# Substitutions in an antibody Fv against a Flavobacteriia signal transducing protein

The starting design is an antibody Fv that sits against a helix of its target, a signal transducing protein from Flavobacteriia, and reaches onto a neighbouring loop and strand.

Target sequence: MKKEHENLKFVTLETFSNLWTAEVVKNRLMEEGIRAHIANPYVNYSFGPTVLEGFRLQVEQDQFLKALNIYKNTLQD

Starting design: VH: QVQLQESGAGLVKPSETLSLTCGVAGGILPGFWYSWIRQPPGKGLEWIGEIDEDGTTNYNPSLKSRVTISVDTSKSQFSLKLSSVTAADTAVYYCARTLHTYYSDGLVLYWGQGTLVTVSS VL: DIQMTQSPSILSASVGDRVTITCRASQSISKNLAWYQQKPGKAPTLVIYDTSDKMSGVPSRFSGTESGTEFTLTISSLQPDDFATYYCQQTYSYPLTFGQGTKLEIK

The two are predicted to dock like this:
């Protein structure tokens, strides 16, 4: 039996140490019709432990495999 | 990028509990599920069950009475306990990251290396 | 439970051959079928998902098709790297189940 409809989730495709690199890959994905955004939990902290988790490039769950294939192809050579 | 690694005792006595841990490089992430799959020597694959980051589980009914899967996101780990083992439980045990989509469940994206667990006196 | 029945259990073939491996579901599973390749001593790797969609890096000689509840993995010109055991898996409903495997051997 198929699952009931649920809200689409975003899943992490890759975590980058550099925002510029994440933006380049995000733009490439969006050119292919992938819904993508970059999350960085550190930006939301005012106080508390400072932990650099990097820039998480996230895509919609149903587009994850397409996005993964595009990303892997983009990294060739 | 993501790597999964099984660890635990490779030899378990009959009637005891098989216990394995999977370390997930890159962490236990929302949106993915984490699965245990086993393969008896020279035989096919059997799905044991899965867990998400919230601790929600789905188990193979054939094993449900004996299986417990747990997750610890702070340690980037998830685990398997299989109680009351017999020789039939001898297998290579894989941990895995699996993807669910709107229409499809349990697609195995990444597999660990596998660890042989032998049930023997 | 949905049973997945693969045939043949063992397939002997030569480099350059066209080979087909069949997987039958005991009920409709829509297009929710994956193929995995497993080499000796290694974990399986995902080759095809959703019946016919190839993972990145999978050679063009691999293809997947279906008719009703019968799913077929085709390798159009067998290469040395393709000798392995292949498993189908239904991704339709719990419990998730695999075919028993097809061992593809050098003739």
């Amino acid at each position: 039996m198929k699952k009931e409809h649920e809200n689409l989730k975003f899943v992490t495709l890759e975590t980058f140490s550099n925002l510029w690199t994440a933006e380049v890959v995000k733009n490439r994905l969006m050119e292919e019709g992938i819904r993508a955004h970059i999350a960085n939990p550190y930006v939301n902290y005012s106080f508390g432990p400072t932990v650099l988790e990097g820039f998480r490039l996230q895509v919609e769950q149903d587009q994850f495999l397409k996005a993964l294939n595009i990303y892997k192809n983009t990294l060739q050579d | 990028q993501v790597q999964l690694q099984e660890s635990g005792a490779g030899l378990v006595k009959p009637s005891e509990t098989l216990s394995l841990t999977c370390g997930v490089a890159g962490g236990i992430l929302p949106g993915f599920w984490y699965s245990w799959i086993r393969q008896p020597p020279g035989k096919g694959l059997e799905w044991i069950g899965e867990i998400d980051e919230d601790g929600t589980t789905n188990y193979n009914p054939s094993l449900k009475s004996r299986v417990t899967i747990s997750v610890d996101t702070s340690k980037s780990q998830f685990s398997l306990k299989l109680s009351s083992v017999t020789a039939a439980d001898t297998a290579v045990y894989y941990c895995a990251r699996t993807l669910h989509t709107y229409y499809s469940d349990g697609l195995v994206l990444y597999w660990g290396q596998g660890t042989l667990v032998t049930v023997s006196s | 439970d949905i049973q997945m029945t693969q045939s043949p259990s063992i397939l002997s073939a030569s480099v350059g051959d066209r080979v087909t491996i069949t997987c039958r579901a005991s009920q409709s599973i829509s297009k929710n079928l994956a193929w995995y390749q497993q080499k000796p001593g290694k974990a399986p790797t995902l080759v095809i998902y959703d019946t016919s969609d190839k993972m990145s890096g999978v050679p063009s000689r691999f293809s997947g098709t279906e008719s009703g509840t019968e799913f077929t993995l085709t390798i159009s010109s067998l290469q040395p790297d393709d000798f392995a055991t292949y498993y189908c898996q239904q991704t339709y409903s719990y419990p998730l189940t695999f075919g028993q495997g097809t061992k593809l051997e050098i003739k």

Numbering runs sequentially along each chain and follows no antibody scheme. Binder residues are marked VH or VL, and all others belong to the target. Every structure and outcome here is computed, and none has been confirmed by experiment.

In CDR-H3, VH Leu99 and VH Leu109 rest on Phe64 and Leu65 of the target helix. VH Leu107, VL Tyr49 and VL Met55 also gather around Leu65. The backbones of VH His100 and VH Tyr102 hydrogen-bond to the target loop at Gln61 and Asp62, respectively, and VH Asp105 forms a salt bridge with Lys3. CDR-H1 covers the target strand at Val11 and Thr12, while CDR-L2 meets the helix at Asn69, Lys72 and Asn73. This design is the first incumbent, the best so far, on which each new design is built and against which it is judged.

Design 1. The VL N32R variant is predicted to bind the target about as well as the incumbent. VL Asn32, in CDR-L1, only grazes target Lys2. The arginine variant cannot be placed reliably, so what the longer, positive side chain does there is unknown. The substitution is not kept.

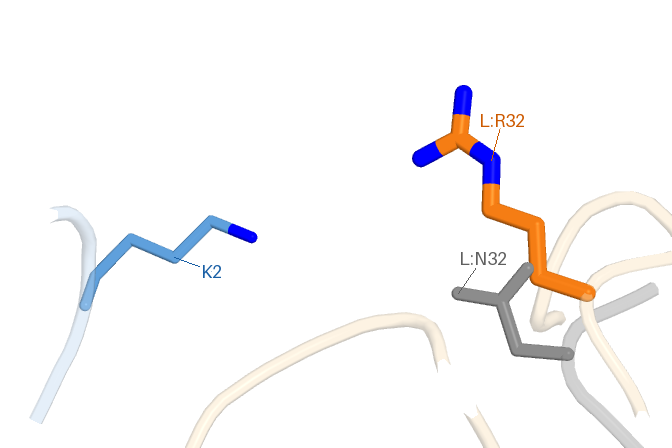
VL N32R near target Lys2, with the old side chain in gray, the new one in orange and the target in blue. Only one of the repeated predictions is pictured each time, with dashes for its possible hydrogen bonds; the text goes by what most predictions agree on, which may be fewer bonds.

Design 2. Should VH L99I be made, recognition of the target is expected to continue unaltered. VH Leu99 lies against target Phe64 and Leu65, whereas isoleucine lies against Gln61 and Phe64. Moving the branch closer to the backbone preserves size and hydrophobicity, and here it seems to trade one contact for another of similar worth. The incumbent stays.

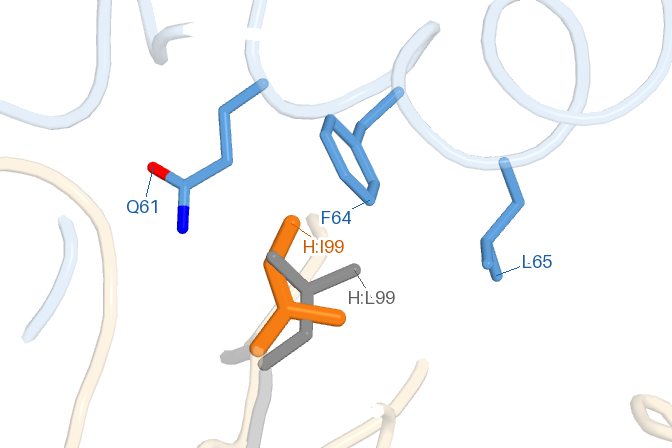
VH L99I beside target Gln61, Phe64 and Leu65.

Design 3. Following VH F32W, VL K54H and VL T91Q, modelled affinity is maintained at about the incumbent's level. In CDR-H1, tryptophan keeps the phenylalanine's packing against target Val11 and Phe64, and its ring NH allows a hydrogen bond to the Thr12 backbone. VL Gln91, in CDR-L3, makes a backbone hydrogen bond to Lys2, which threonine only brushes. However, VL His54 and VL Ser56 lose their hold on Asn69, and VH Leu107 leaves Leu65. Gains and losses may cancel, and none of the substitutions is carried forward.

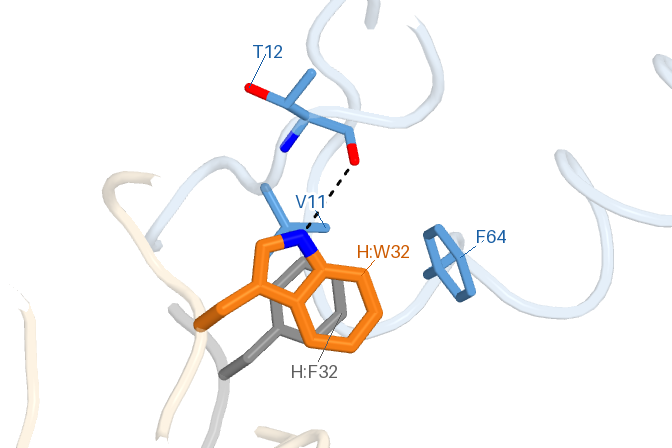
VH F32W with target Val11, Thr12 and Phe64.

Design 4. The VH T101S variant binds about as well as the incumbent, according to the prediction. Both threonine and serine rest against target Asp62, suggesting that the threonine methyl group adds little at this CDR-H3 position. VH Tyr103 and VL Tyr92 lose their contacts with Lys2 at no evident cost. The starting design remains the incumbent.

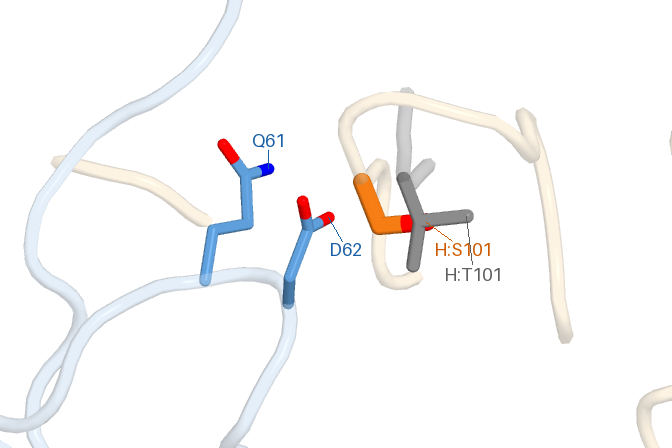
VH T101S next to target Gln61 and Asp62.

Design 5. Should VH L99G, H100S and T101E be made together, predicted recognition deteriorates. In the incumbent, VH Leu99 covers target Phe64 and Leu65, VH His100 bonds through its backbone to Gln61, and VH Thr101 touches Asp62. The variant has no trustworthy pose, so any explanation is tentative. Glycine removes a hydrophobic side chain and may loosen the loop, while glutamate could bring negative charge close to Asp62. The set is discarded without any one member taking the blame.

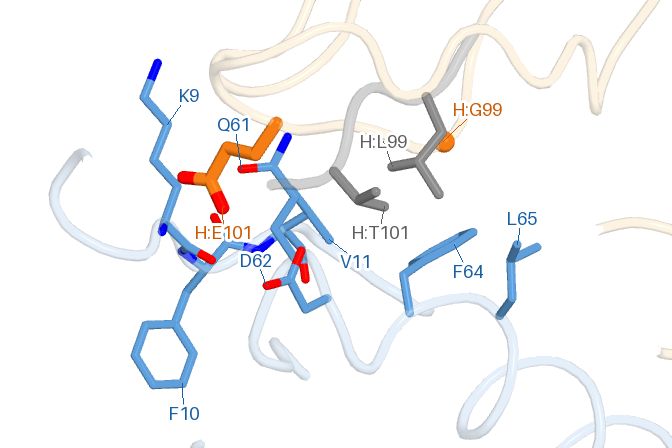
VH T101E and L99G laid onto the incumbent's pose, with target residues including Gln61, Asp62, Phe64 and Leu65.

Design 6. Following VH Y102S, computed affinity for the target increases greatly over the incumbent's. VH Tyr102, in CDR-H3, leans on target His5 and makes a backbone hydrogen bond to Asp62. Serine gives up the His5 contact, keeps the backbone bond and adds a side-chain hydrogen bond to Asp62. A hydroxyl held close to the backbone is well placed to engage the same acidic residue, which plausibly explains the gain even though VH His100 loses its bond to Gln61. This design becomes the incumbent.

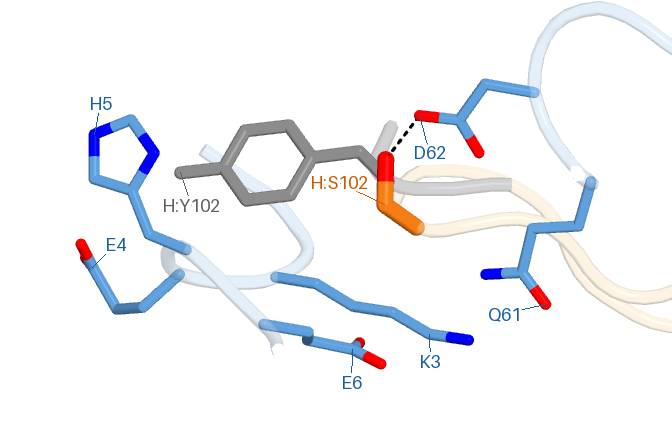
VH Y102S among target residues including His5, Gln61 and Asp62.

Design 7. The VL S93N variant is expected to bind about as well as the new incumbent. Neither serine nor asparagine at this CDR-L3 position makes lasting contact with the target, so exchanging these small polar residues probably leaves the interface alone. The substitution is not retained.

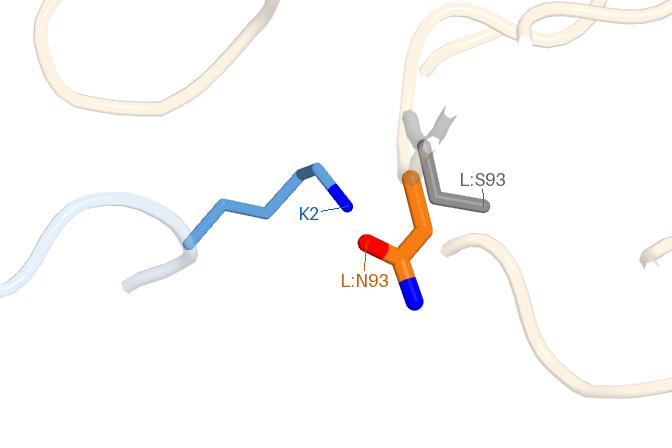
VL S93N with target Lys2.

Design 8. Should VH L99I, L107I and L109F be made, recognition is predicted to improve. VH Ile99 still covers target Phe64 and Leu65, and VH Ile107 still meets Leu65. VH Leu109 touches only Phe64 in the incumbent, but phenylalanine spans Phe64, Leu65 and Leu68. Elsewhere, VH His100 regains its bond to Gln61, and VL Met55 shifts from Leu65 to Asn69. The broad ring appears to suit this hydrophobic face of the helix, although the isoleucines may share the credit. All three substitutions enter the incumbent.

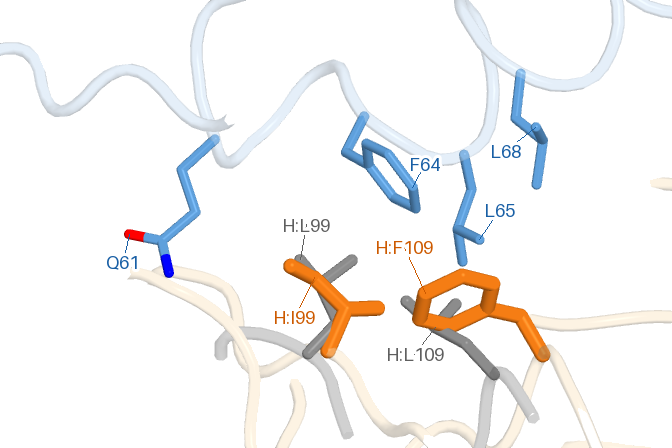
VH L99I and L109F against target Gln61, Phe64, Leu65 and Leu68.

Design 9. Following VH L29H, S102R and Y103E, modelled affinity decreases relative to the incumbent. VH His29 only skims target Thr12, as leucine does, along with Thr15 and Arg56. VH Arg102 keeps the backbone bond to Asp62 but lacks serine's side-chain bond, and it forms no salt bridge despite its complementary charge. VH Glu103 loses the tyrosine's packing against Met1. Either loss could contribute, and a new salt bridge from VH Asp105 to Lys2 apparently cannot compensate. The incumbent stands.

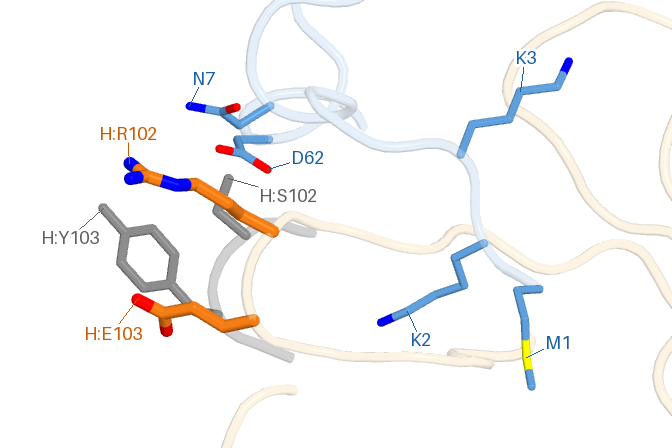
VH S102R and Y103E with target residues including Met1, Lys2 and Asp62.

Design 10. The variant carrying VH I99L, Y103S and I107L is predicted to bind the target less well. The restored leucines touch the same residues as the isoleucines: target Phe64 and Leu65 for VH Leu99, and Leu65 for VH Leu107. Yet VH Phe109 no longer reaches Leu68, which hints that its β-branched neighbours help to position it. VH Ser103 also loses the tyrosine's contact with Met1, so the causes cannot be separated. The design is set aside.

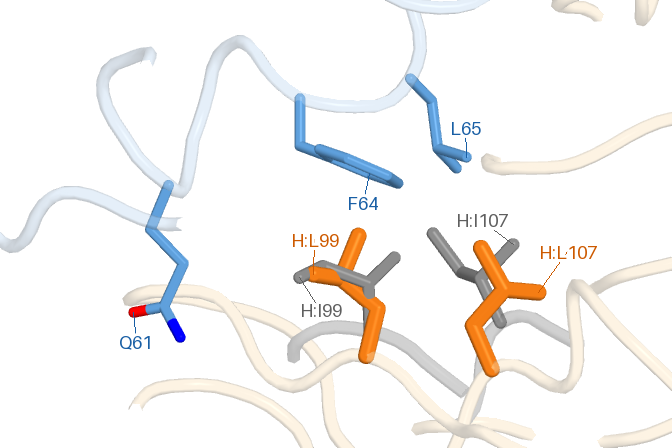
VH I99L and I107L beside target Gln61, Phe64 and Leu65.

Design 11. Should VH Y103H be made alone, computed recognition continues essentially unaltered. Tyrosine rests on target Met1, whereas histidine merely brushes Lys2. The Met1 contact therefore looks dispensable, and its loss alone is unlikely to explain designs 9 and 10, though a ring here might still help shape the loop. The incumbent keeps its tyrosine.

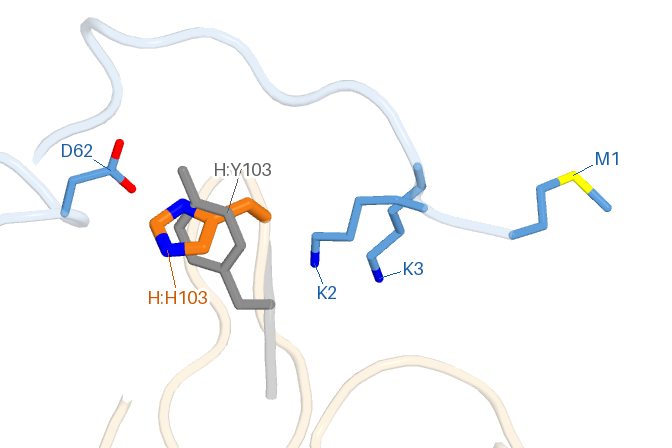
VH Y103H near target Met1, Lys2, Lys3 and Asp62.

Design 12. Following VH L29M, I99N and Y110F, predicted affinity falls far below the incumbent's. Before the change, VH Leu29 lightly touches target Thr12, VH Tyr110 grazes Leu68 and Lys72, and VH Ile99 sits against Phe64 and Leu65. No dependable pose emerges for the variant. Asparagine is the likeliest cause, since burying a polar amide against hydrophobic side chains is costly, but it is not tested alone. None of these substitutions is kept.

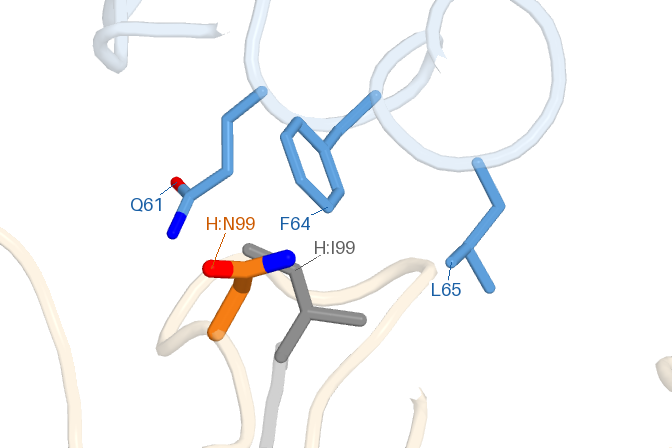
VH I99N laid onto the incumbent's pose, with target Gln61, Phe64 and Leu65.

Design 13. The variant with VH D52N, I107L and F109L is expected to bind more weakly than the incumbent. VH position 52, in CDR-H2, has no stable target contact with either residue, and VH Leu107 meets target Leu65 as isoleucine does. VH Leu109, however, retains only Phe64, giving up Leu65 and Leu68, and VH Ile99 also slips off Leu65. As in design 10, reduced coverage of the helix is a reasonable explanation. The incumbent is unchanged.

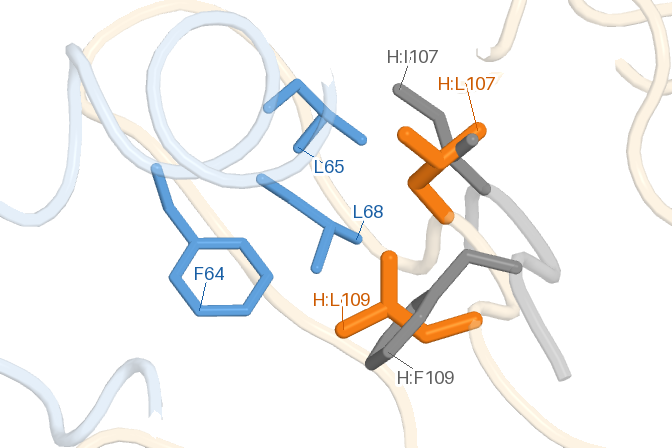
VH F109L and I107L against target Phe64, Leu65 and Leu68.

Design 14. Should VH Y34E, VH H100N and VL D53N be made, modelled recognition improves. Neither VH position 34 in CDR-H1 nor VL position 53 in CDR-L2 holds a steady target contact, before or after. VH Asn100 makes the same backbone hydrogen bond to target Gln61 as histidine. The contacts do not explain this gain, and the three substitutions pass into the incumbent as a group.

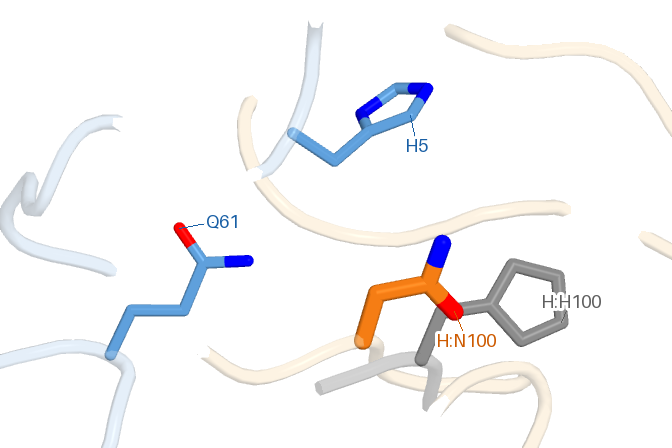
VH H100N with target His5 and Gln61.

Design 15. Following VL S30G, computed affinity is maintained near that of the incumbent. This CDR-L1 position has no persistent contact with the target as either serine or glycine, so removing the side chain presumably takes nothing from the interface. The substitution is not adopted.

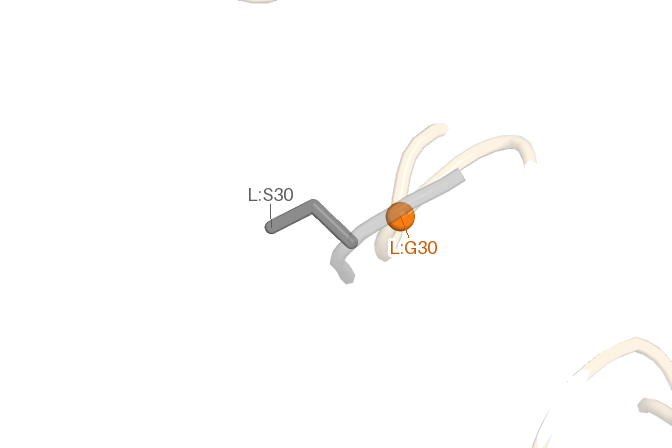
VL S30G, with no target residue close enough to be drawn.

The best design overall is design 14, which carries VH Y34E, L99I, H100N, Y102S, L107I and L109F together with VL D53N. It is predicted to bind far better than the starting design, and its interface is modelled with moderate confidence.

Final design: VH: QVQLQESGAGLVKPSETLSLTCGVAGGILPGFWESWIRQPPGKGLEWIGEIDEDGTTNYNPSLKSRVTISVDTSKSQFSLKLSSVTAADTAVYYCARTINTSYSDGIVFYWGQGTLVTVSS VL: DIQMTQSPSILSASVGDRVTITCRASQSISKNLAWYQQKPGKAPTLVIYDTSNKMSGVPSRFSGTESGTEFTLTISSLQPDDFATYYCQQTYSYPLTFGQGTKLEIK

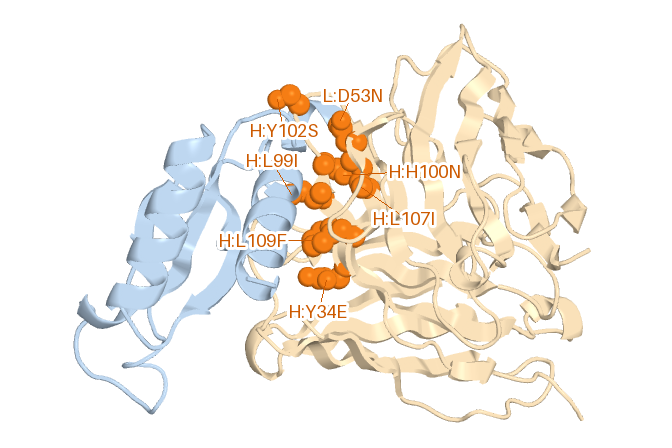
The whole final complex, with the target in pale blue, the binder in pale orange and the side chains that differ from the start as orange spheres.

The predictions favor a binder that covers the target's hydrophobic helix face at Phe64, Leu65 and Leu68. The preferred combination among those tried is phenylalanine at VH 109 with isoleucines at VH 99 and VH 107. Beside this patch, target Asp62 is best served by a small hydrogen-bond donor at VH 102, where serine gives the only gain traceable to a single substitution.

Around that core, an aromatic residue at VH 32 covers target Val11 and Phe64, the backbone at VH 100 bonds to Gln61, and threonine or serine at VH 101 rests on Asp62. VL Tyr49 adds packing against Leu65, while VL Lys54, VL Met55 and VL Ser56 between them hold Asn69, Lys72 and Asn73. VH Glu34, VH Asn100 and VL Asn53 are favored together, for reasons that remain unclear.

The predictions argue against glycine or a polar amide at VH 99, a bulky residue at VH 102, and a return to leucines in the hydrophobic cluster, although most of that evidence comes from combined substitutions. They offer little reward for the single changes tried at the fringes in CDR-L1 and CDR-L3.